# Mutating a nanobody against an ArsC/Spx/MgsR family protein

The target is an ArsC/Spx/MgsR family protein from *Lactococcus petauri*.

Target sequence: MIKVYIRIGCTSCYNTIDWFEKYKIKIKIIDINDITKRDLITALSYTTNGTRDLVKQRNRVTNKSRNKLKLLNEMNFNEGLCYLKSNTDILRSPIVLDKEKIVVGYNRDELRMFLSPEYKKCIIH

Starting nanobody, numbered sequentially rather than by an antibody scheme: QVQLVETGGGLVQPGGSLRLSCTASGFTSNLVLLTWYRQAPGKQRELVAVIMNSNGRTNYTDSVRGRFTISRDNTKNMVYLQMNSLKPEDTAVYYCNVLGDSSWGQGTQVTVSS

The predicted pose of the binder on its target:
């Protein structure tokens, strides 16, 4: 099951949903503010740079979010996990997650990882 | 496939109100992001309002914020757009859809004219 964690009002999230619809790939759409600790752990396990890969960049956020990002950098894994669950506003969106892989943000090249052999056999009418 | 039918359009005077309805039929598990779009003559279709079905969170385009309210009735499988303080620039054909669905209904005409 491909989960797409989205933020309402997010154009990149809408573009990602449209991409999956274009290729007729079934997804489950979830509000990013409802992301579970289990899915955060799973997402982190697929990242190269841990929480840095899941959160907004300091130079592209409000002062409130910038302070949250500073605090996150000082936390250990368990503290950071709990902090992210309580401060989902600093997460990037969308977060696309399945059993094997993650895509963060709208990235058409990376989304191609979800093209299955089964889809490649289907004709889009 | 979800089938969506829009109703409730009409002719109103500036400052008036209308309530649009959207009836969804078919498989409902993909009704996660319910939307209203509009298309004015000579313009491209634009997103007006969106509601997340699971938690009721909403967002609106700036030109309608505070005047329009998207809502749902989970007992009737219906989505509504309450339009208050209508202006001539709100004149358009209004469409409901599920975000990411390429199928469009006929829409419902809203005309705001003195």
């Amino acid at each position: 099951m491909i989960k797409v964690y989205i933020r309402i009002g997010c154009t990149s999230c809408y573009n990602t949903i449209d991409w999956f619809e274009k290729y007729k790939i079934k997804i489950k759409i979830i509000d990013i503010n409802d992301i579970t600790k289990r899915d955060l752990i799973t997402a982190l396990s697929y990242t190269t740079n841990g929480t840095r890969d899941l959160v907004k960049q300091r130079n592209r956020v409000t002062n409130k979010s910038r302070n949250k990002l500073k605090l996150l950098n000082e936390m250990n894994f368990n503290e950071g996990l709990c902090y992210l669950k309580s401060n989902t506003d600093i997460l990037r969106s969308p977060i696309v997650l399945d059993k094997e892989k993650i895509v963060v943000g709208y990235n058409r090249d990376e989304l191609r990882m979800f093209l299955s052999p089964e889809y490649k056999k289907c004709i889009i009418h | 496939q979800v089938q969506l039918v829009e109703t409730g359009g009409g002719l109103v005077q500036p400052g008036g109100s209308l309530r649009l309805s959207c009836t969804a039929s078919g498989f409902t598990s993909n009704l996660v992001l319910l939307t209203w779009y509009r298309q004015a003559p000579g313009k491209q279709r634009e997103l007006v309002a969106v509601i997340m079905n699971s938690n009721g969170r909403t967002n609106y385009t700036d030109s309608v914020r505070g005047r329009f309210t998207i809502s749902r009735d989970n007992t009737k499988n219906m989505v509504y757009l309450q339009m208050n303080s209508l202006k001539p620039e709100d004149t358009a054909v209004y469409y409901c859809n599920v975000l990411g669905d390429s199928s469009w209904g006929q829409g419902t005409q809203v005309t705001v004219s003195s």

Every binding outcome here is computed from a predicted structure, and neither is measured.

## Round 1: L33M+N55H+R57Y+S102K

Next to the starting design, our first parent, the L33M+N55H+R57Y+S102K variant is predicted to bind far worse. In the parent, CDR1's Leu33 rests on target Ile6, and CDR3's Ser102 grazes target Glu21. In CDR2, Asn55 hydrogen-bonds to target Asp31, while Arg57 forms a salt bridge with it.

The variant cannot be placed reliably on the target. Disturbing the partners of target Asp31 is a plausible cause, though the mutations cannot be judged separately. The parent stays.

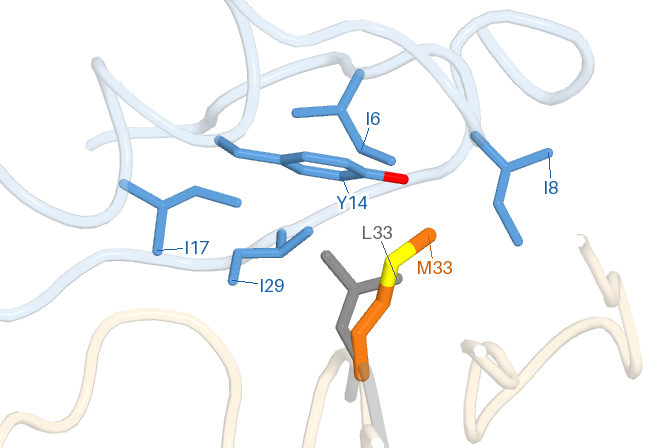
L33M laid onto the parent's pose near target Ile6, Ile8 and Tyr14, with the old side chain gray, the new one orange and target residues blue. Throughout, dashed lines are the polar contacts of just the one model drawn; only those that persist from model to model count as bonds in the text.

## Round 2: L31N+L33I+R57K+L99I

What L31N+L33I+R57K+L99I does is boost predicted binding. In CDR1, Asn31 meets target Ile29, where Leu31 had no lasting contact, and position 33 shifts from target Ile6 to Ile8 and Tyr14. Binder Lys57 keeps the salt bridge to target Asp31. In CDR3, Ile99 reaches Ile17 as well as Tyr14 on the target's helix.

Elsewhere, binder Met52 gains target Ile30, binder Gly100 makes a backbone hydrogen bond to target Asp18, and binder Val32 leaves target Ile29. Isoleucine branches closer to the backbone than leucine and may fit this hydrophobic surface better, but no single mutation can take the credit. All four carry forward as the new parent.

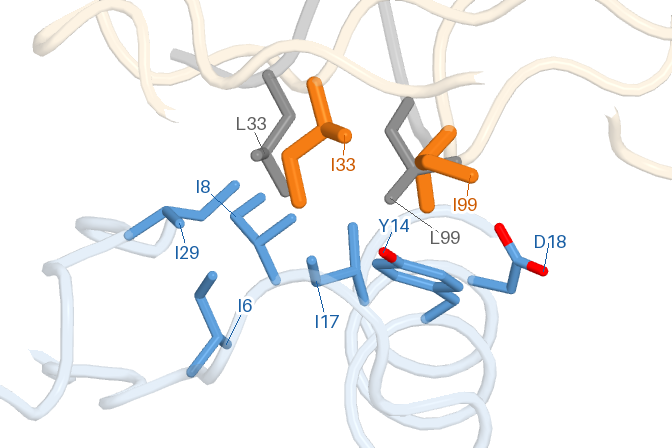
L33I and L99I with target Ile6, Ile8, Tyr14, Ile17 and Asp18.

## Round 3: I99W

The I99W substitution sharply reduces predicted affinity. The parent's Ile99 lies against target Tyr14 and Ile17, whereas the tryptophan variant has no dependable binding pose. Both side chains are hydrophobic, so the likely difficulty is the size and rigidity of the indole ring. Ile99 stays.

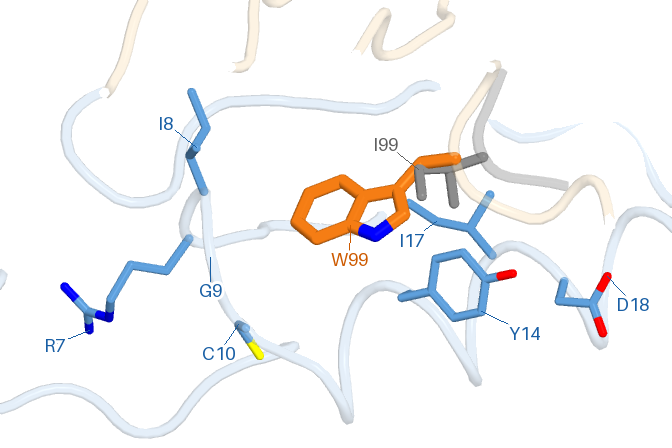
I99W with target Ile8, Tyr14, Ile17 and Asp18.

## Round 4: N31G+I33L+G100D+D101G

Within CDR1 and CDR3, N31G+I33L+G100D+D101G strongly disfavors modelled binding. In the parent, Asn31 touches target Ile29, Ile33 sits on target Ile8 and Tyr14, and Gly100 bonds through its backbone to target Asp18. Binder Asp101 has no consistent partner.

No convincing complex emerges for the variant. An aspartate at binder position 100 could repel target Asp18, but the other changes may matter as much. None is kept.

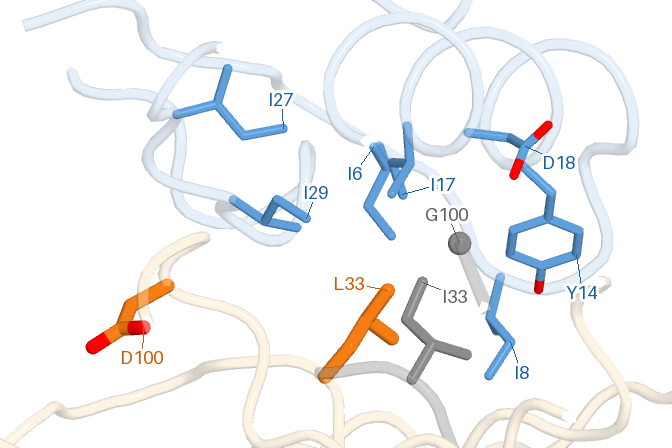
I33L and G100D with target Ile8, Tyr14, Ile17 and Asp18.

## Round 5: I99M

The model estimates that I99M leaves binding about the same. Like isoleucine, methionine at this CDR3 position covers target Tyr14 and Ile17, which suggests that a flexible, nonpolar chain is an adequate substitute.

Binder Ile33 does lose target Tyr14, and the hydrogen bond from binder Gly100 to target Asp18 disappears. The contacts do not explain why those losses cost so little. Without a gain, the parent keeps Ile99.

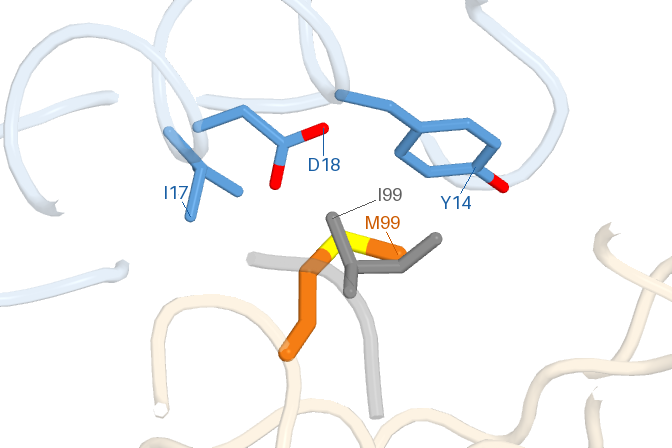
I99M beside target Tyr14, Ile17 and Asp18.

## Round 6: I33L+M52L+I99P+G100V

Compared with the parent, the I33L+M52L+I99P+G100V variant is expected to bind much more weakly. The mutations span all three CDRs, affecting Ile33 and Ile99 around target Tyr14, Met52 across target Ile6, Ile8 and Ile29 through Asp31, and Gly100 at target Asp18.

The variant's placement is uncertain. Proline restricts the backbone and valine lacks glycine's freedom, so together they may distort CDR3, although this round isolates neither. The set is dropped.

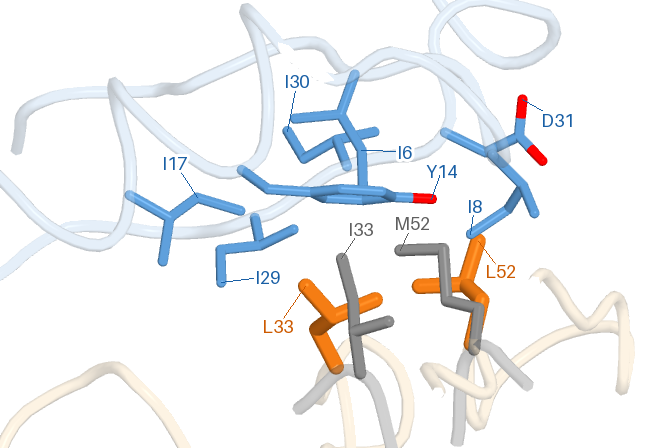
M52L and I33L with target Ile6, Ile8, Tyr14, Ile29 and Asp31.

## Round 7: N55F

The effect of N55F is a large fall in predicted binding. Asn55 in CDR2 hydrogen-bonds to target Asp31, and with phenylalanine there the model finds no trustworthy arrangement. A phenyl ring cannot donate that bond and would put a bulky, nonpolar group beside a charge, which probably accounts for the loss. Asn55 stays.

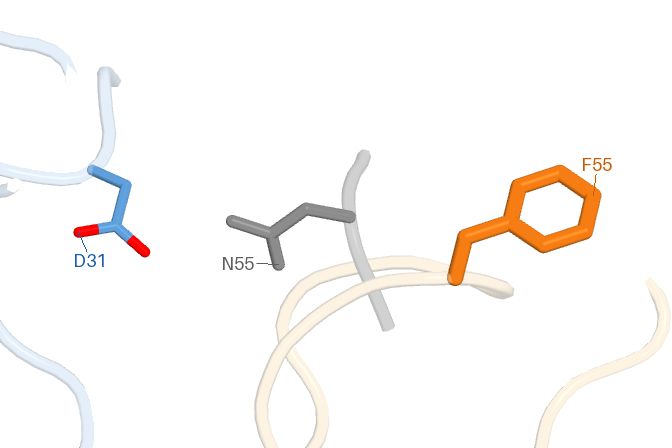
N55F laid onto the parent's pose beside target Asp31.

## Round 8: I99F

The I99F substitution reduces computed affinity. Binder Phe99 still contacts target Tyr14 and Ile17, but binder Ile33 loses Tyr14, and binder Gly100 loses its bond to target Asp18.

Methionine gives up the same contacts without a clear penalty, so those losses cannot be the whole explanation. Taken with tryptophan, this result suggests that a rigid aromatic ring fits poorly against the target's helix. The parent is unchanged.

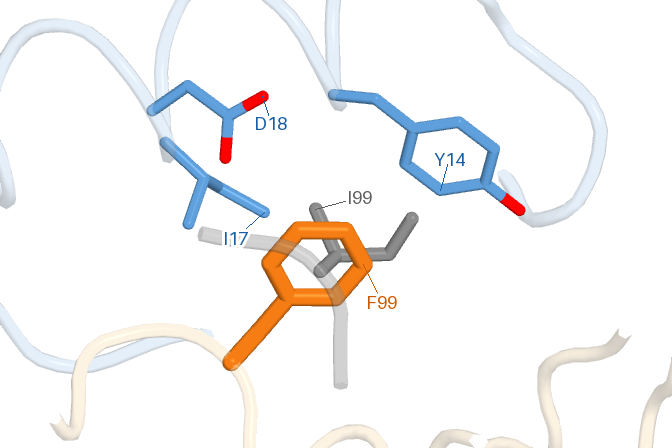
I99F with target Tyr14, Ile17 and Asp18.

## Round 9: N31K

N31K within CDR1 strongly disfavors predicted binding. The parent's Asn31 rests against Ile29 on a target strand, while the lysine variant has no well-defined pose. A long, charged side chain may be harder to accommodate beside that hydrophobic residue than a compact, neutral amide. Asn31 is retained.

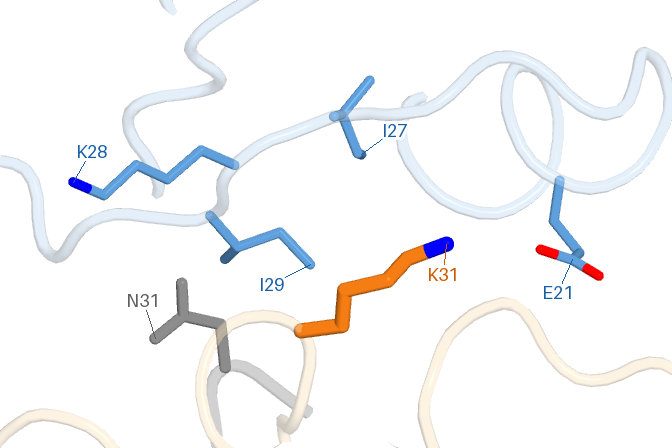
N31K with target Glu21, Ile27, Lys28 and Ile29.

## Round 10: M52L

The model estimates that M52L boosts binding. In CDR2, Met52 spreads across target Ile6, Ile8, Ile29, Ile30 and Asp31, while Leu52 touches only Ile8 and Asp31.

The narrower footprint does not itself explain the gain. Leucine may fit more snugly, or give up less flexibility on binding. M52L also belongs to the unfavorable set in round 6, a reminder that a group's outcome is no verdict on each member. Leu52 joins the parent.

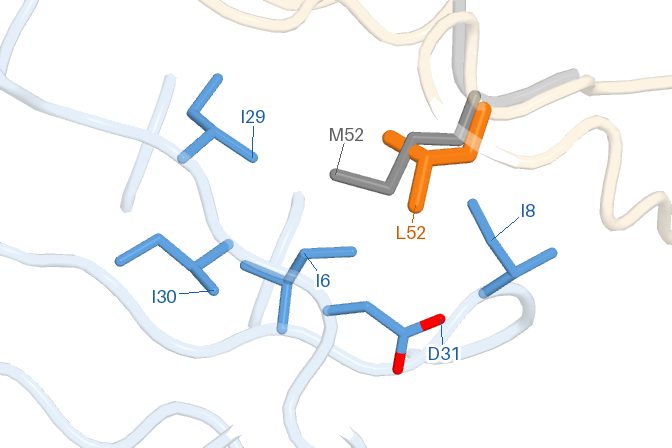
M52L among target Ile6, Ile8, Ile29, Ile30 and Asp31.

## Round 11: N30D+L52F+K57R+I99L

Next to this parent, the N30D+L52F+K57R+I99L variant is predicted to bind far worse. Before mutation, CDR1's Asn30 has no stable target contact, Leu52 touches target Ile8 and Asp31, Lys57 pairs with that aspartate, and Ile99 covers target Tyr14 and Ile17. Afterward, the complex is too uncertain to read.

K57R and I99L restore starting residues that were compatible with a bound pose. That makes crowding by binder Phe52 a reasonable but unproven suspect. The parent stays.

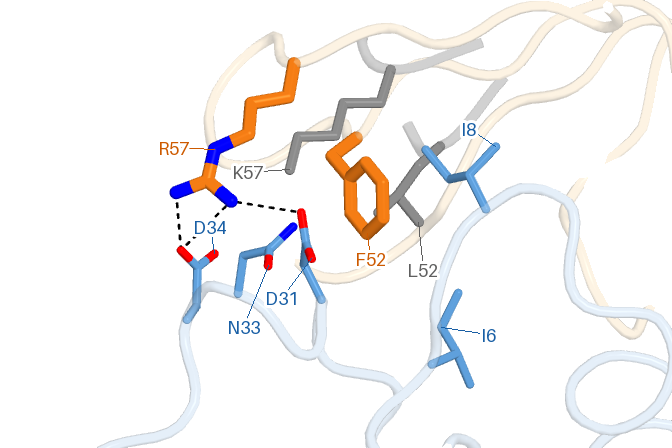
L52F and K57R with target Ile6, Ile8, Asp31 and Asn33.

## Round 12: I99N

What I99N does is greatly reduce modelled binding. The packing of binder Ile99 against target Tyr14 and Ile17 gives way to an unresolved pose. Asparagine is not bulky, so polarity is the likelier problem: burying an amide costs hydrogen bonds to water that a hydrophobic patch cannot repay. Ile99 remains.

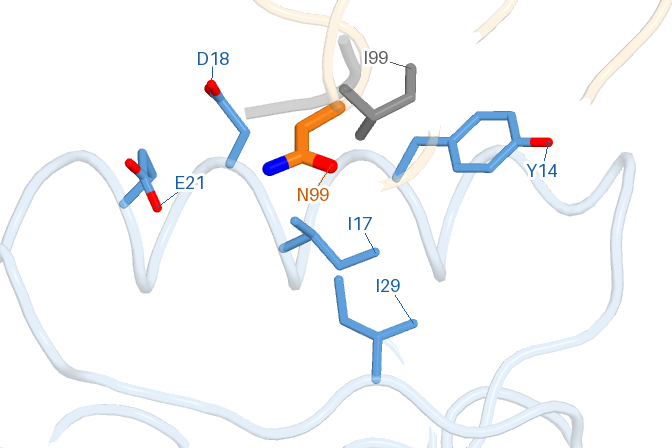
I99N near target Tyr14, Ile17, Asp18 and Glu21.

## Round 13: K57Y

The K57Y substitution markedly lowers predicted affinity. Lys57 in CDR2 forms a salt bridge with target Asp31, which neutral tyrosine cannot reproduce, and the variant has no reliable placement. Round 1 also puts tyrosine here, but this single mutation points more directly to a need for positive charge. Lys57 is kept.

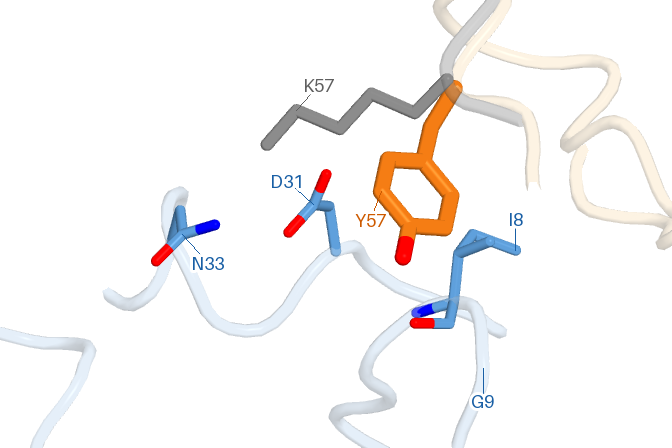
K57Y laid onto the parent's pose near target Ile8, Gly9, Asp31 and Asn33.

## Round 14: L52R

L52R within CDR2 heavily disfavors computed binding. Binder Leu52 touches both Ile8 and Asp31 on the target, and the arginine variant yields no credible complex.

A nearby aspartate might seem to invite a positive charge, but binder Asn55 and Lys57 already engage it. Arginine probably sacrifices hydrophobic packing against target Ile8 while crowding the site. Leu52 stays.

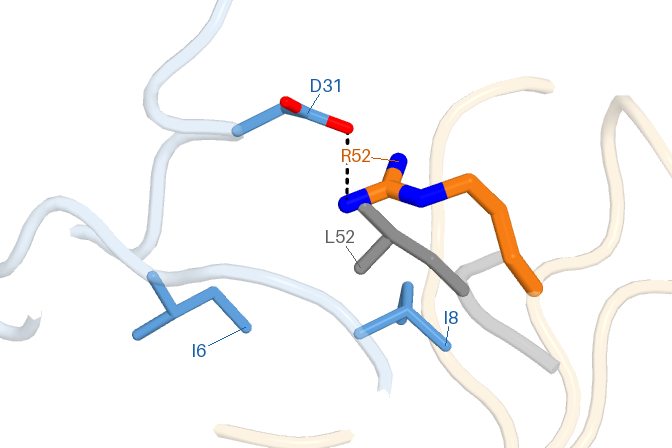
L52R with target Ile6, Ile8 and Asp31.

## Round 15: K57E

The model estimates that K57E greatly diminishes binding. The mutation reverses the charge that pairs with target Asp31, and no clear binding mode remains. Repulsion between carboxylates is the natural inference. Arginine and lysine both make the salt bridge from binder position 57, whereas tyrosine and glutamate cannot. The parent keeps lysine.

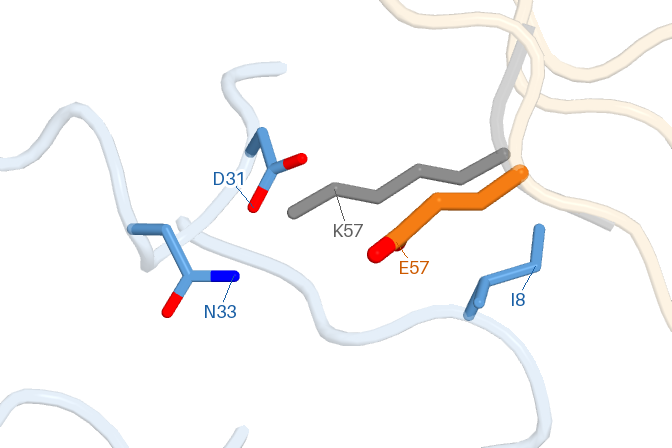
K57E with target Ile8, Asp31 and Asn33.

## Round 16: N31Y

Against the parent, the N31Y variant is expected to bind far less well. CDR1's Asn31 touches target Ile29, while Tyr31 extends along target Lys28, Ile29 and Ile30.

The wider contact offers no explanation for the loss. Since lysine also fares badly here, the position may prefer a smaller side chain. Asn31 stays.

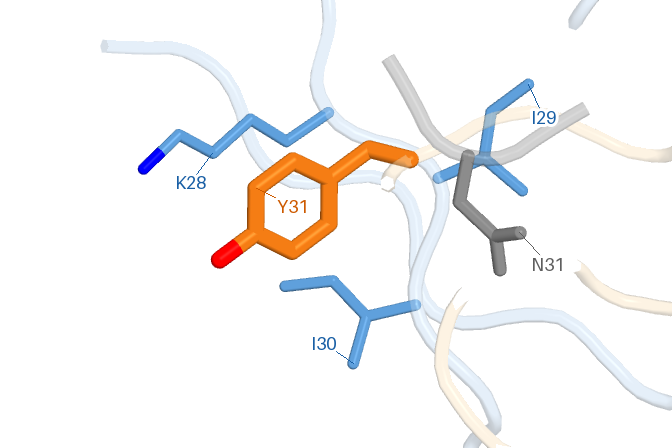
N31Y beside target Lys28, Ile29 and Ile30.

## Round 17: N30D

The effect of N30D is to strengthen predicted binding. Neither asparagine nor aspartate at this CDR1 position holds a persistent contact with the target. Next door, however, binder Asn31 gains a hydrogen bond to the backbone of target Ile29.

The benefit may therefore be indirect, with Asp30 favoring a loop shape that presents its neighbor to the target's strand. Separated from its round 11 companions, N30D is carried forward.

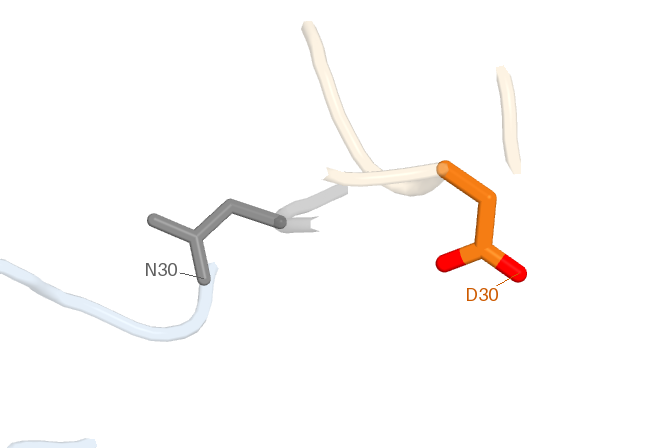
N30D with the parent laid onto the new pose and no target residue close enough to be drawn.

## The resulting design

The best design overall carries N30D+L31N+L33I+M52L+R57K+L99I. It is predicted to bind far better than the starting nanobody, and its interface is modelled with confidence.

Final sequence: QVQLVETGGGLVQPGGSLRLSCTASGFTSDNVILTWYRQAPGKQRELVAVILNSNGKTNYTDSVRGRFTISRDNTKNMVYLQMNSLKPEDTAVYYCNVIGDSSWGQGTQVTVSS

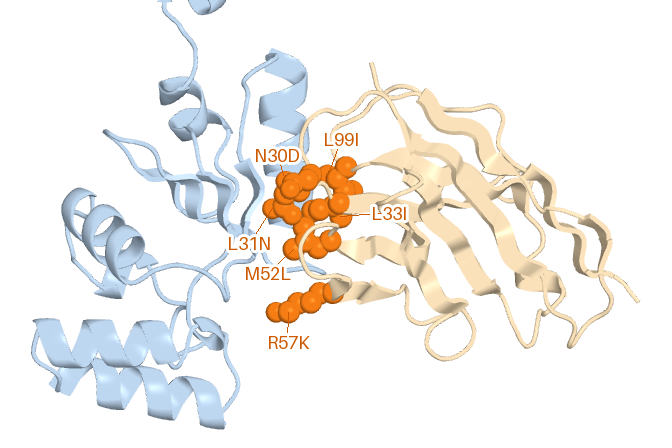
The whole final complex, with the target pale blue, the binder pale orange and side chains that differ from the start as orange spheres.

## What this target wants from a binder

The predictions favor medium-sized, nonaromatic hydrophobic side chains over target Ile8, Tyr14 and Ile17. On the binder, that means leucine at 52 and isoleucine or methionine at 99, alongside Ile33, whose contribution is never isolated. The binder's framework Leu47 also contacts target Tyr14, while its Val50 and Asn59 meet target Ile8, though no alternatives are tested at those positions.

Around this patch, the models favor specific polar partners. Target Asp31 takes a hydrogen bond from binder Asn55 and a positive charge at binder position 57. The backbone of target Ile29 bonds to binder Asn31, apparently helped by the adjacent Asp30, and target Asp18 bonds to the backbone of binder Gly100.

On the binder, the predictions argue against aromatic rings or a polar amide at 99, arginine at 52, phenylalanine at 55, lysine or tyrosine at 31, and losing the positive charge at 57. They favor matching each site's size and chemistry over simply touching more of the target.